User: A lysine on a helix sits at the heart of this site on a DUF1330 domain-containing protein from Alphaproteobacteria. How does the starting nanobody meet it?

Target: MPKGYWVAHIDVEDTERYKDYIAANAAPFAEYGARFLVRGGRKEVREGQMRSRTVVIEFKDFETAKACYDSVAYQDAKALRDPVSAGDMEIIEGYGG

Starting binder: QVQLVESGGGLVQPGGSLRLSCAASGFTIGDDIMTWVRQAPGKGPEWIAVISPNGIIFRTDSTKGRFTISRDNAKNTLYLQMTSLKPEDTALYYCAKIEIGGIALAYRGPGTQVTVSS

The two are predicted to dock like this:
Amino acid sequence: MPKGYWVAHIDVEDTERYKDYIAANAAPFAEYGARFLVRGGRKEVREGQMRSRTVVIEFKDFETAKACYDSVAYQDAKALRDPVSAGDMEIIEGYGG
Amino acid sequence: QVQLVESGGGLVQPGGSLRLSCAASGFTIGDDIMTWVRQAPGKGPEWIAVISPNGIIFRTDSTKGRFTISRDNAKNTLYLQMTSLKPEDTALYYCAKIEIGGIALAYRGPGTQVTVSS
């Protein structure tokens, strides 16, 4: 079964307040089996425009990735990040081959 | 040099209580996201609770509110108060700090064993 992914590009506008979101997302990420593949690592933008922070999270499958995002626990965490960041985020299915 | 050292574990009977401590050095725990994690034999790690620098706390539902994370910034120490312990709580308990920077480096201690048995 192909994995599910969150792919996000984020500008963090208040790094101290953003920590409250990271603390809050621990519960839903643990419940839905989230695994960070990229967590704000060093990057070089070669073409186009990208926000400064990139996150890639792997889940068991596409439906699990959607369920985590839609969960009450994650939406509560998201409410903490929205006023202190700007981002683009998608949920995408992995290449199964 | 960042170090975390857990203590307070041991053998306890069902229904008992323990307070685990996590002494930190090389950084100020009040500036970081701090967490407790447990790992039972043959199982993967299980997140227990987290506290943010602003004091916001989140806990796993699996312990049903029996475990409480706290900290004493003056002593640079993190705590886990455990009550109504059950055999399924038997595990190695360790603390960790969570970083939000470029490479996510999770510093953890060696852990303290909690064994709940009659």

Advisor: That is target Lys19, touched by binder Ile33, Pro53 and the backbone of Asp31. The binder's CDR2 loop gathers around target Asp20, while CDR3 reaches target Arg53. None of these binders has been made or assayed, so structures and binding effects alike are predictions.

User: Binder Pro53 in CDR2 rests against target Lys19. What does P53Y do?

Advisor: Predicted binding is much weaker. No reliable bound arrangement emerges, so contacts cannot explain it, though the loop may need proline's compact, rigid ring.

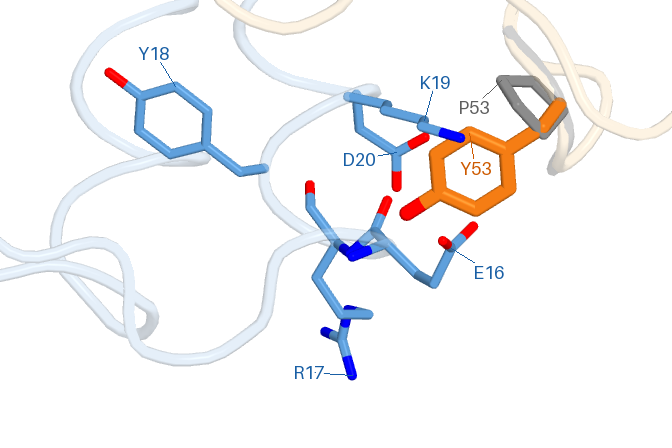
P53Y overlaid on the earlier pose near target Lys19 and Asp20, with the old side chain gray, the new one orange and target residues blue. In every panel, a dashed line is a polar contact in that particular model; the description keeps to bonds found in a majority of the models.

User: Binder Gly101 in CDR3 only grazes target Arg39, Gly40 and Arg53. What about G101D?

Advisor: It is predicted to boost binding greatly, and this variant becomes the incumbent, the design that later swaps build on. Asp101 lies against target Gly40 and Arg53 and forms a salt bridge with the latter, the likely source of the gain. Binder Asp32 also gains a salt bridge to target Lys19, and binder Gly102 a backbone hydrogen bond to target Arg39.

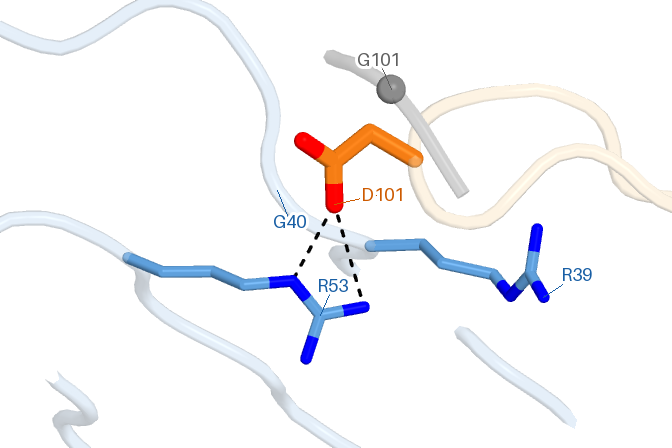
G101D with target Arg39, Gly40 and Arg53.

User: In CDR1, binder Ile33 nestles against target Lys19, Ile22 and Ala23. How does I33Q fare?

Advisor: It is computed to be highly unfavorable. The binder has no dependable placement, plausibly because a polar amide suits this greasy stretch of helix poorly.

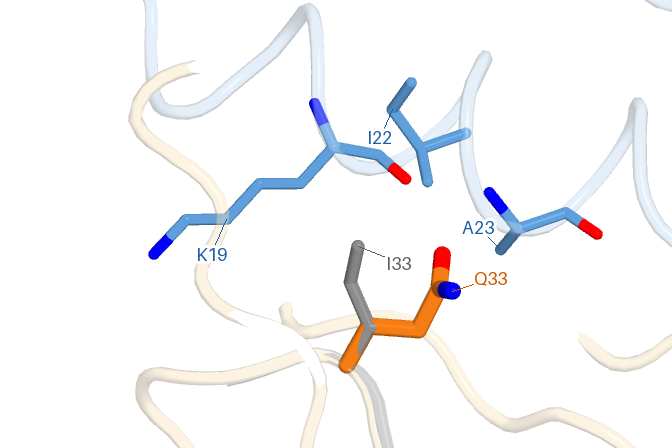
I33Q overlaid on the earlier pose, with target Lys19, Ile22 and Ala23.

User: Binder Ile100 in CDR3 now touches target Tyr18 and Lys19, and its backbone hydrogen-bonds to Arg39 and Arg53. And I100K?

Advisor: The swap is predicted to be severely damaging. There is no trustworthy complex to inspect, but a positive charge is probably unwelcome among the target's lysine and arginines.

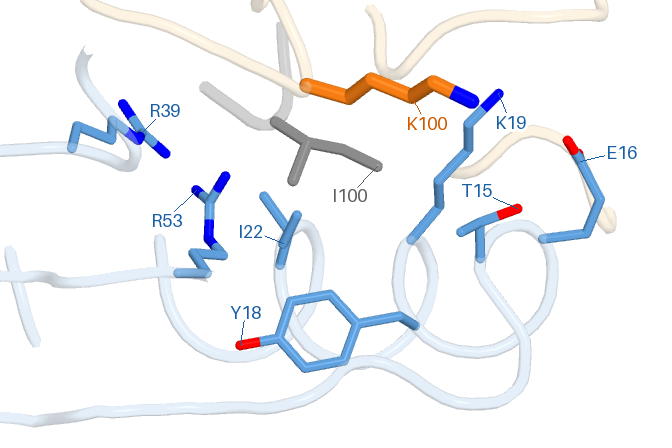
I100K with target Tyr18, Lys19, Arg39 and Arg53.

User: Binder Asp101 contacts target Gly40 and pairs with Arg53. What happens with D101W?

Advisor: Predicted binding is weaker, so aspartate stays. Tryptophan leans on target Val12 and Arg53 without the salt bridge, and the CDR3 backbone loses bonds to target Arg39 while gaining one to Gly40. Bulk seems a poor substitute for complementary charge.

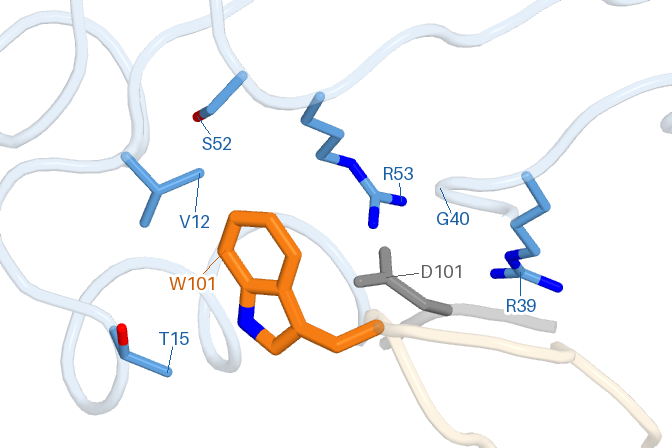
D101W with target Val12, Arg39, Gly40 and Arg53.

User: Back at binder Ile100, beside target Tyr18 and Lys19, what does I100Q give?

Advisor: It is predicted to diminish binding sharply. Glutamine touches target Lys19 and Ile22 and keeps the backbone bond to Arg53, but not to Arg39, and neighboring binder Asp101 loses its packing. Even without a charge, a polar side chain apparently seats the loop badly.

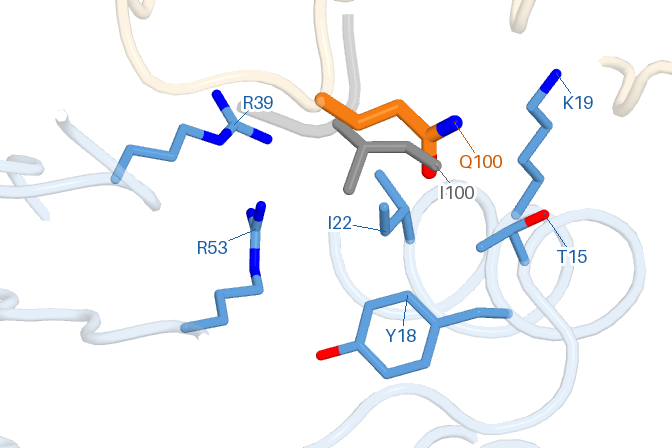
I100Q with target Tyr18, Lys19, Ile22, Arg39 and Arg53.

User: Binder Ile103 in CDR3 just brushes target Arg39. What about I103V?

Advisor: Predicted binding is about the same, and the incumbent keeps isoleucine. Valine makes equally little contact, which probably explains the indifference, although binder Asp32 loses its salt bridge to target Lys19.

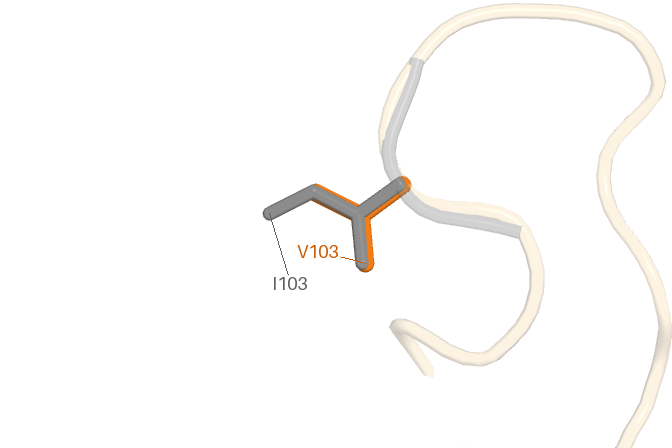
I103V, with no target residue near enough to draw.

User: Binder Gly102 in CDR3 hydrogen-bonds to target Arg39, including backbone to backbone. How does G102E compare?

Advisor: It is computed to be strongly unfavorable. Glutamate lies against Arg39 and retains only the backbone-to-backbone bond, while binder Asp101 loses its packing on target Gly40 and Arg53. A side chain here may displace the loop, despite the opposite charges.

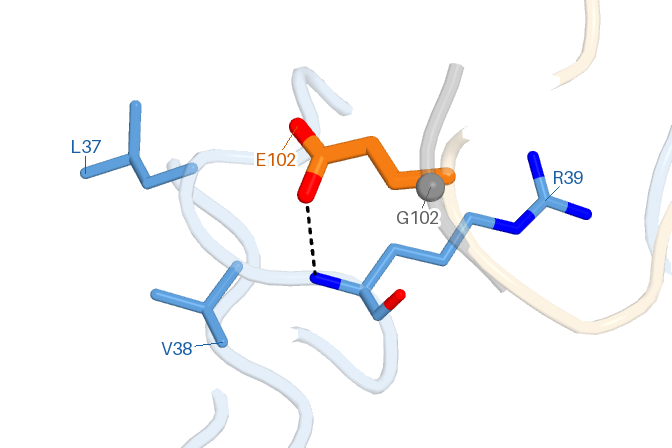
G102E with target Leu37, Val38 and Arg39.

User: Binder Ala104, also in CDR3, scarcely reaches target Arg39. What does A104L do?

Advisor: This swap is predicted to be advantageous and joins G101D in the incumbent. Leucine reaches Phe36 on a target strand, and binder Ile100 adds contact with target Thr15. The longer hydrocarbon likely covers aromatic surface that alanine leaves bare.

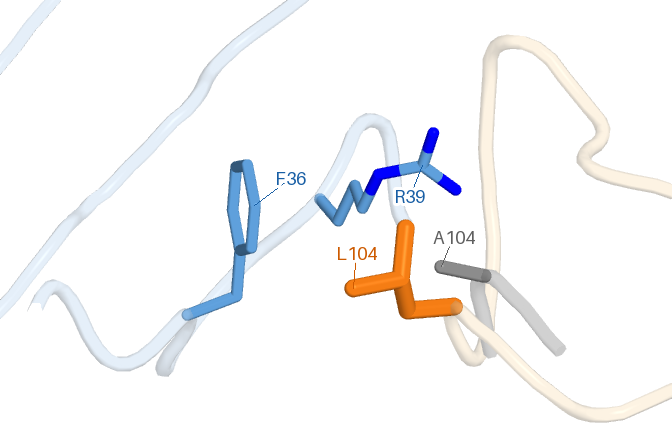
A104L with target Phe36 and Arg39.

User: Binder Asn54 in CDR2 touches and hydrogen-bonds to target Asp20. And N54R?

Advisor: It is predicted to be tolerated, with no clear gain, so asparagine stays. Arginine forms a salt bridge with Asp20 but also approaches target Arg17, so attraction and repulsion may cancel.

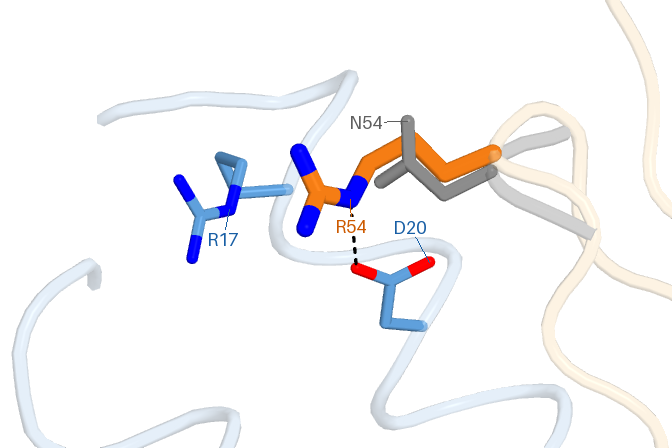
N54R with target Arg17 and Asp20.

User: Binder Pro53 still rests on target Lys19. How does P53Y fare in the present incumbent?

Advisor: Predicted binding is again far weaker. Tyrosine spreads over target Glu16, Arg17 and Lys19, while binder Leu104 leaves target Phe36. The large ring may shift the whole binder, spoiling the fit elsewhere.

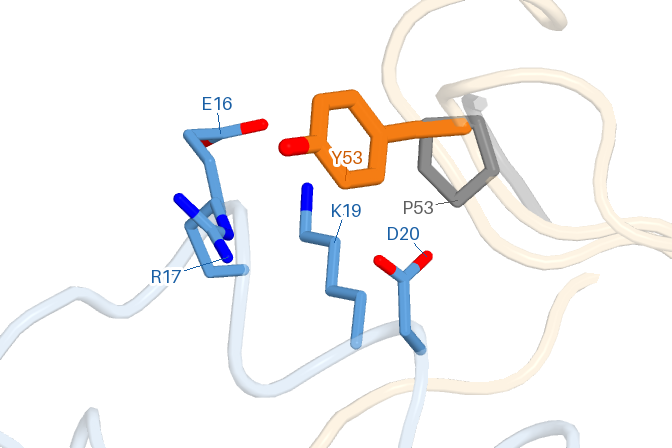
P53Y with target Glu16, Arg17, Lys19 and Asp20.

User: Binder Phe58 in CDR2 covers target Ala23 and Ala24. What about F58Y?

Advisor: It is predicted to be very damaging. Tyrosine covers the same alanines, but binder framework residue Trp47 loses contact with target Ala27. That hardly explains so large an effect, though the added hydroxyl may be costly to bury.

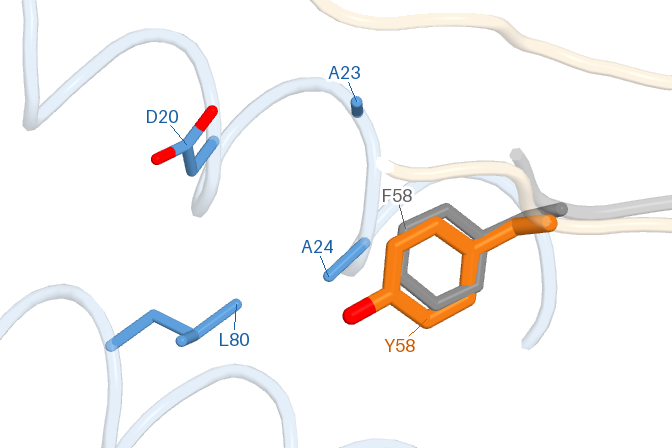
F58Y with target Asp20, Ala23, Ala24 and Leu80.

User: Binder Ile100 currently meets target Thr15, Tyr18 and Lys19. What comes of I100L?

Advisor: Computed binding is essentially unchanged, and isoleucine remains. Leucine sits against target Tyr18, Ile22 and Arg53, preserving the backbone bonds to Arg39 and Arg53. Set beside lysine and glutamine, this suggests that hydrophobic character matters more than exact branching.

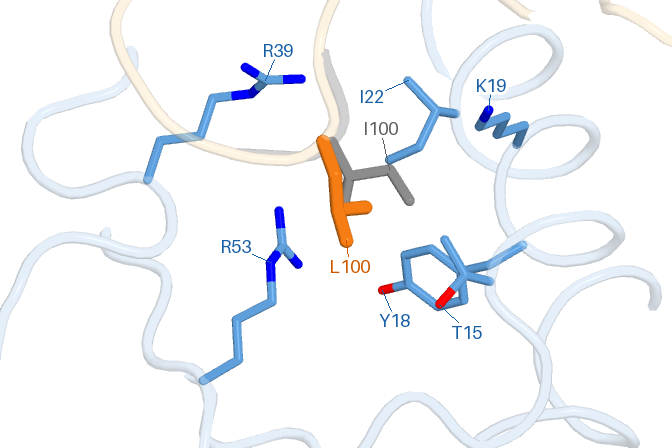
I100L with target Thr15, Tyr18, Lys19, Ile22, Arg39 and Arg53.

User: Binder Asp32 in CDR1 has a salt bridge to target Lys19. What does D32S do?

Advisor: The swap is predicted to be tolerated, leaving the incumbent as it is. Serine makes no lasting target contact, so the bridge seems to contribute little, perhaps because water competes for those charges.

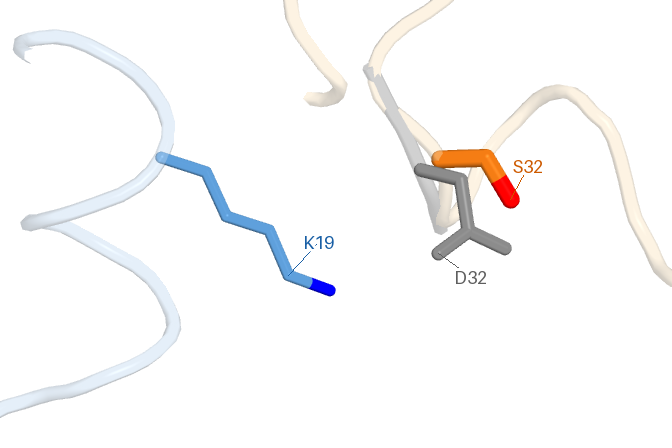
D32S with target Lys19.

User: Returning to binder Gly102 and its backbone bonds with target Arg39, what about G102D?

Advisor: It is predicted to diminish binding greatly. Aspartate touches Arg39, but those bonds vanish, as does the one from binder Glu99. Binder Asp101 and Leu104 also lose packing on target Arg53 and Phe36, respectively, suggesting a disturbance along CDR3.

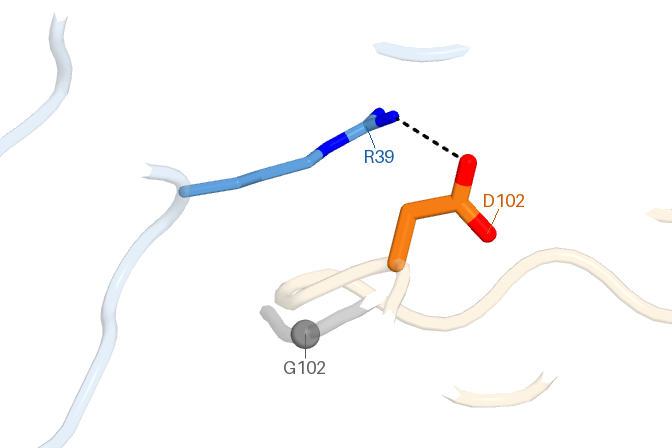
G102D with target Arg39.

User: Binder Ile56 in CDR2 lies against target Asp20. How does I56L compare?

Advisor: It is computed to be favorable, and the incumbent takes it on. Leucine touches the same Asp20, so the contacts do not explain the gain. Its different branching may simply fit more comfortably.

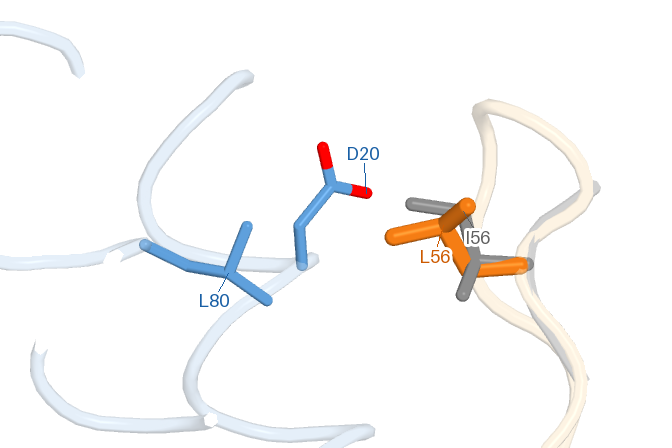
I56L with target Asp20 and Leu80.

User: With binder Gly102 still bonded to target Arg39, what does G102R give?

Advisor: Predicted binding is weaker, and glycine stays. Arginine keeps a backbone hydrogen bond to Arg39 but loses the backbone-to-backbone pairing, and binder Leu104 comes off target Phe36. Side chains of either charge fare poorly here, which points to glycine's small size or flexibility as the likely requirement.

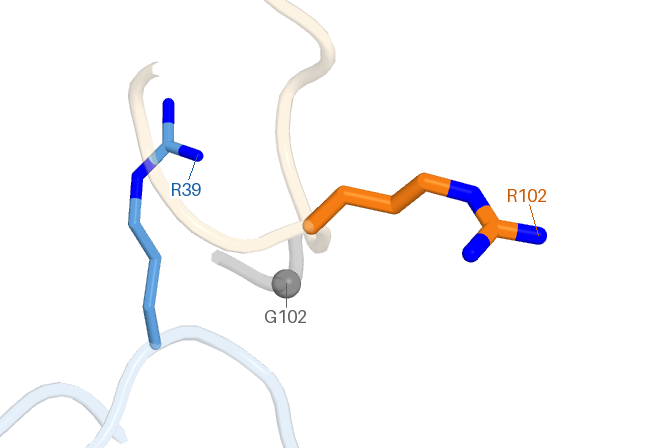
G102R with target Arg39.

User: Which variant comes out best overall?

Advisor: It is I56L/G101D/A104L, with a confidently modelled interface and much stronger predicted binding than the start.

Final binder: QVQLVESGGGLVQPGGSLRLSCAASGFTIGDDIMTWVRQAPGKGPEWIAVISPNGLIFRTDSTKGRFTISRDNAKNTLYLQMTSLKPEDTALYYCAKIEIDGILLAYRGPGTQVTVSS

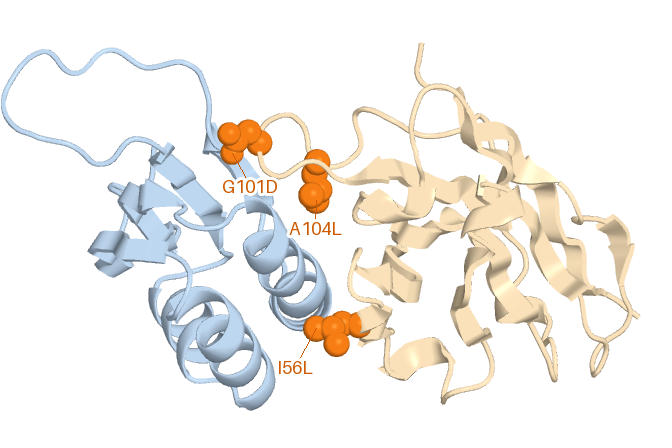
The whole final complex, with the target pale blue, the binder pale orange and the I56L/G101D/A104L side chains as orange spheres.

User: What does this target want from a binder?

Advisor: Along the target helix, the predictions favor closely fitted nonpolar side chains: binder Ile33 against target Lys19, Ile22 and Ala23, binder Pro53 against Lys19, and binder Phe58 over Ala23 and Ala24. Target Asp20 takes packing from binder Leu56 and hydrogen bonds from binder Ser52 and Asn54. Binder Trp47 covers the alanines farther along, though no swap probes it or Ser52.

In the binder's CDR3, they favor isoleucine or leucine at 100, aspartate at 101 to pair with target Arg53, glycine at 102 to meet the backbone of target Arg39, and leucine at 104 to reach target Phe36. Binder positions 32, 54 and 103 look more forgiving, and the first two suggest that a salt bridge does not always pay.

The predictions argue against polar replacements at binder positions 33 and 100, tyrosine at 53 or 58, trading the charge at 101 for bulk, and adding a side chain of either charge at 102.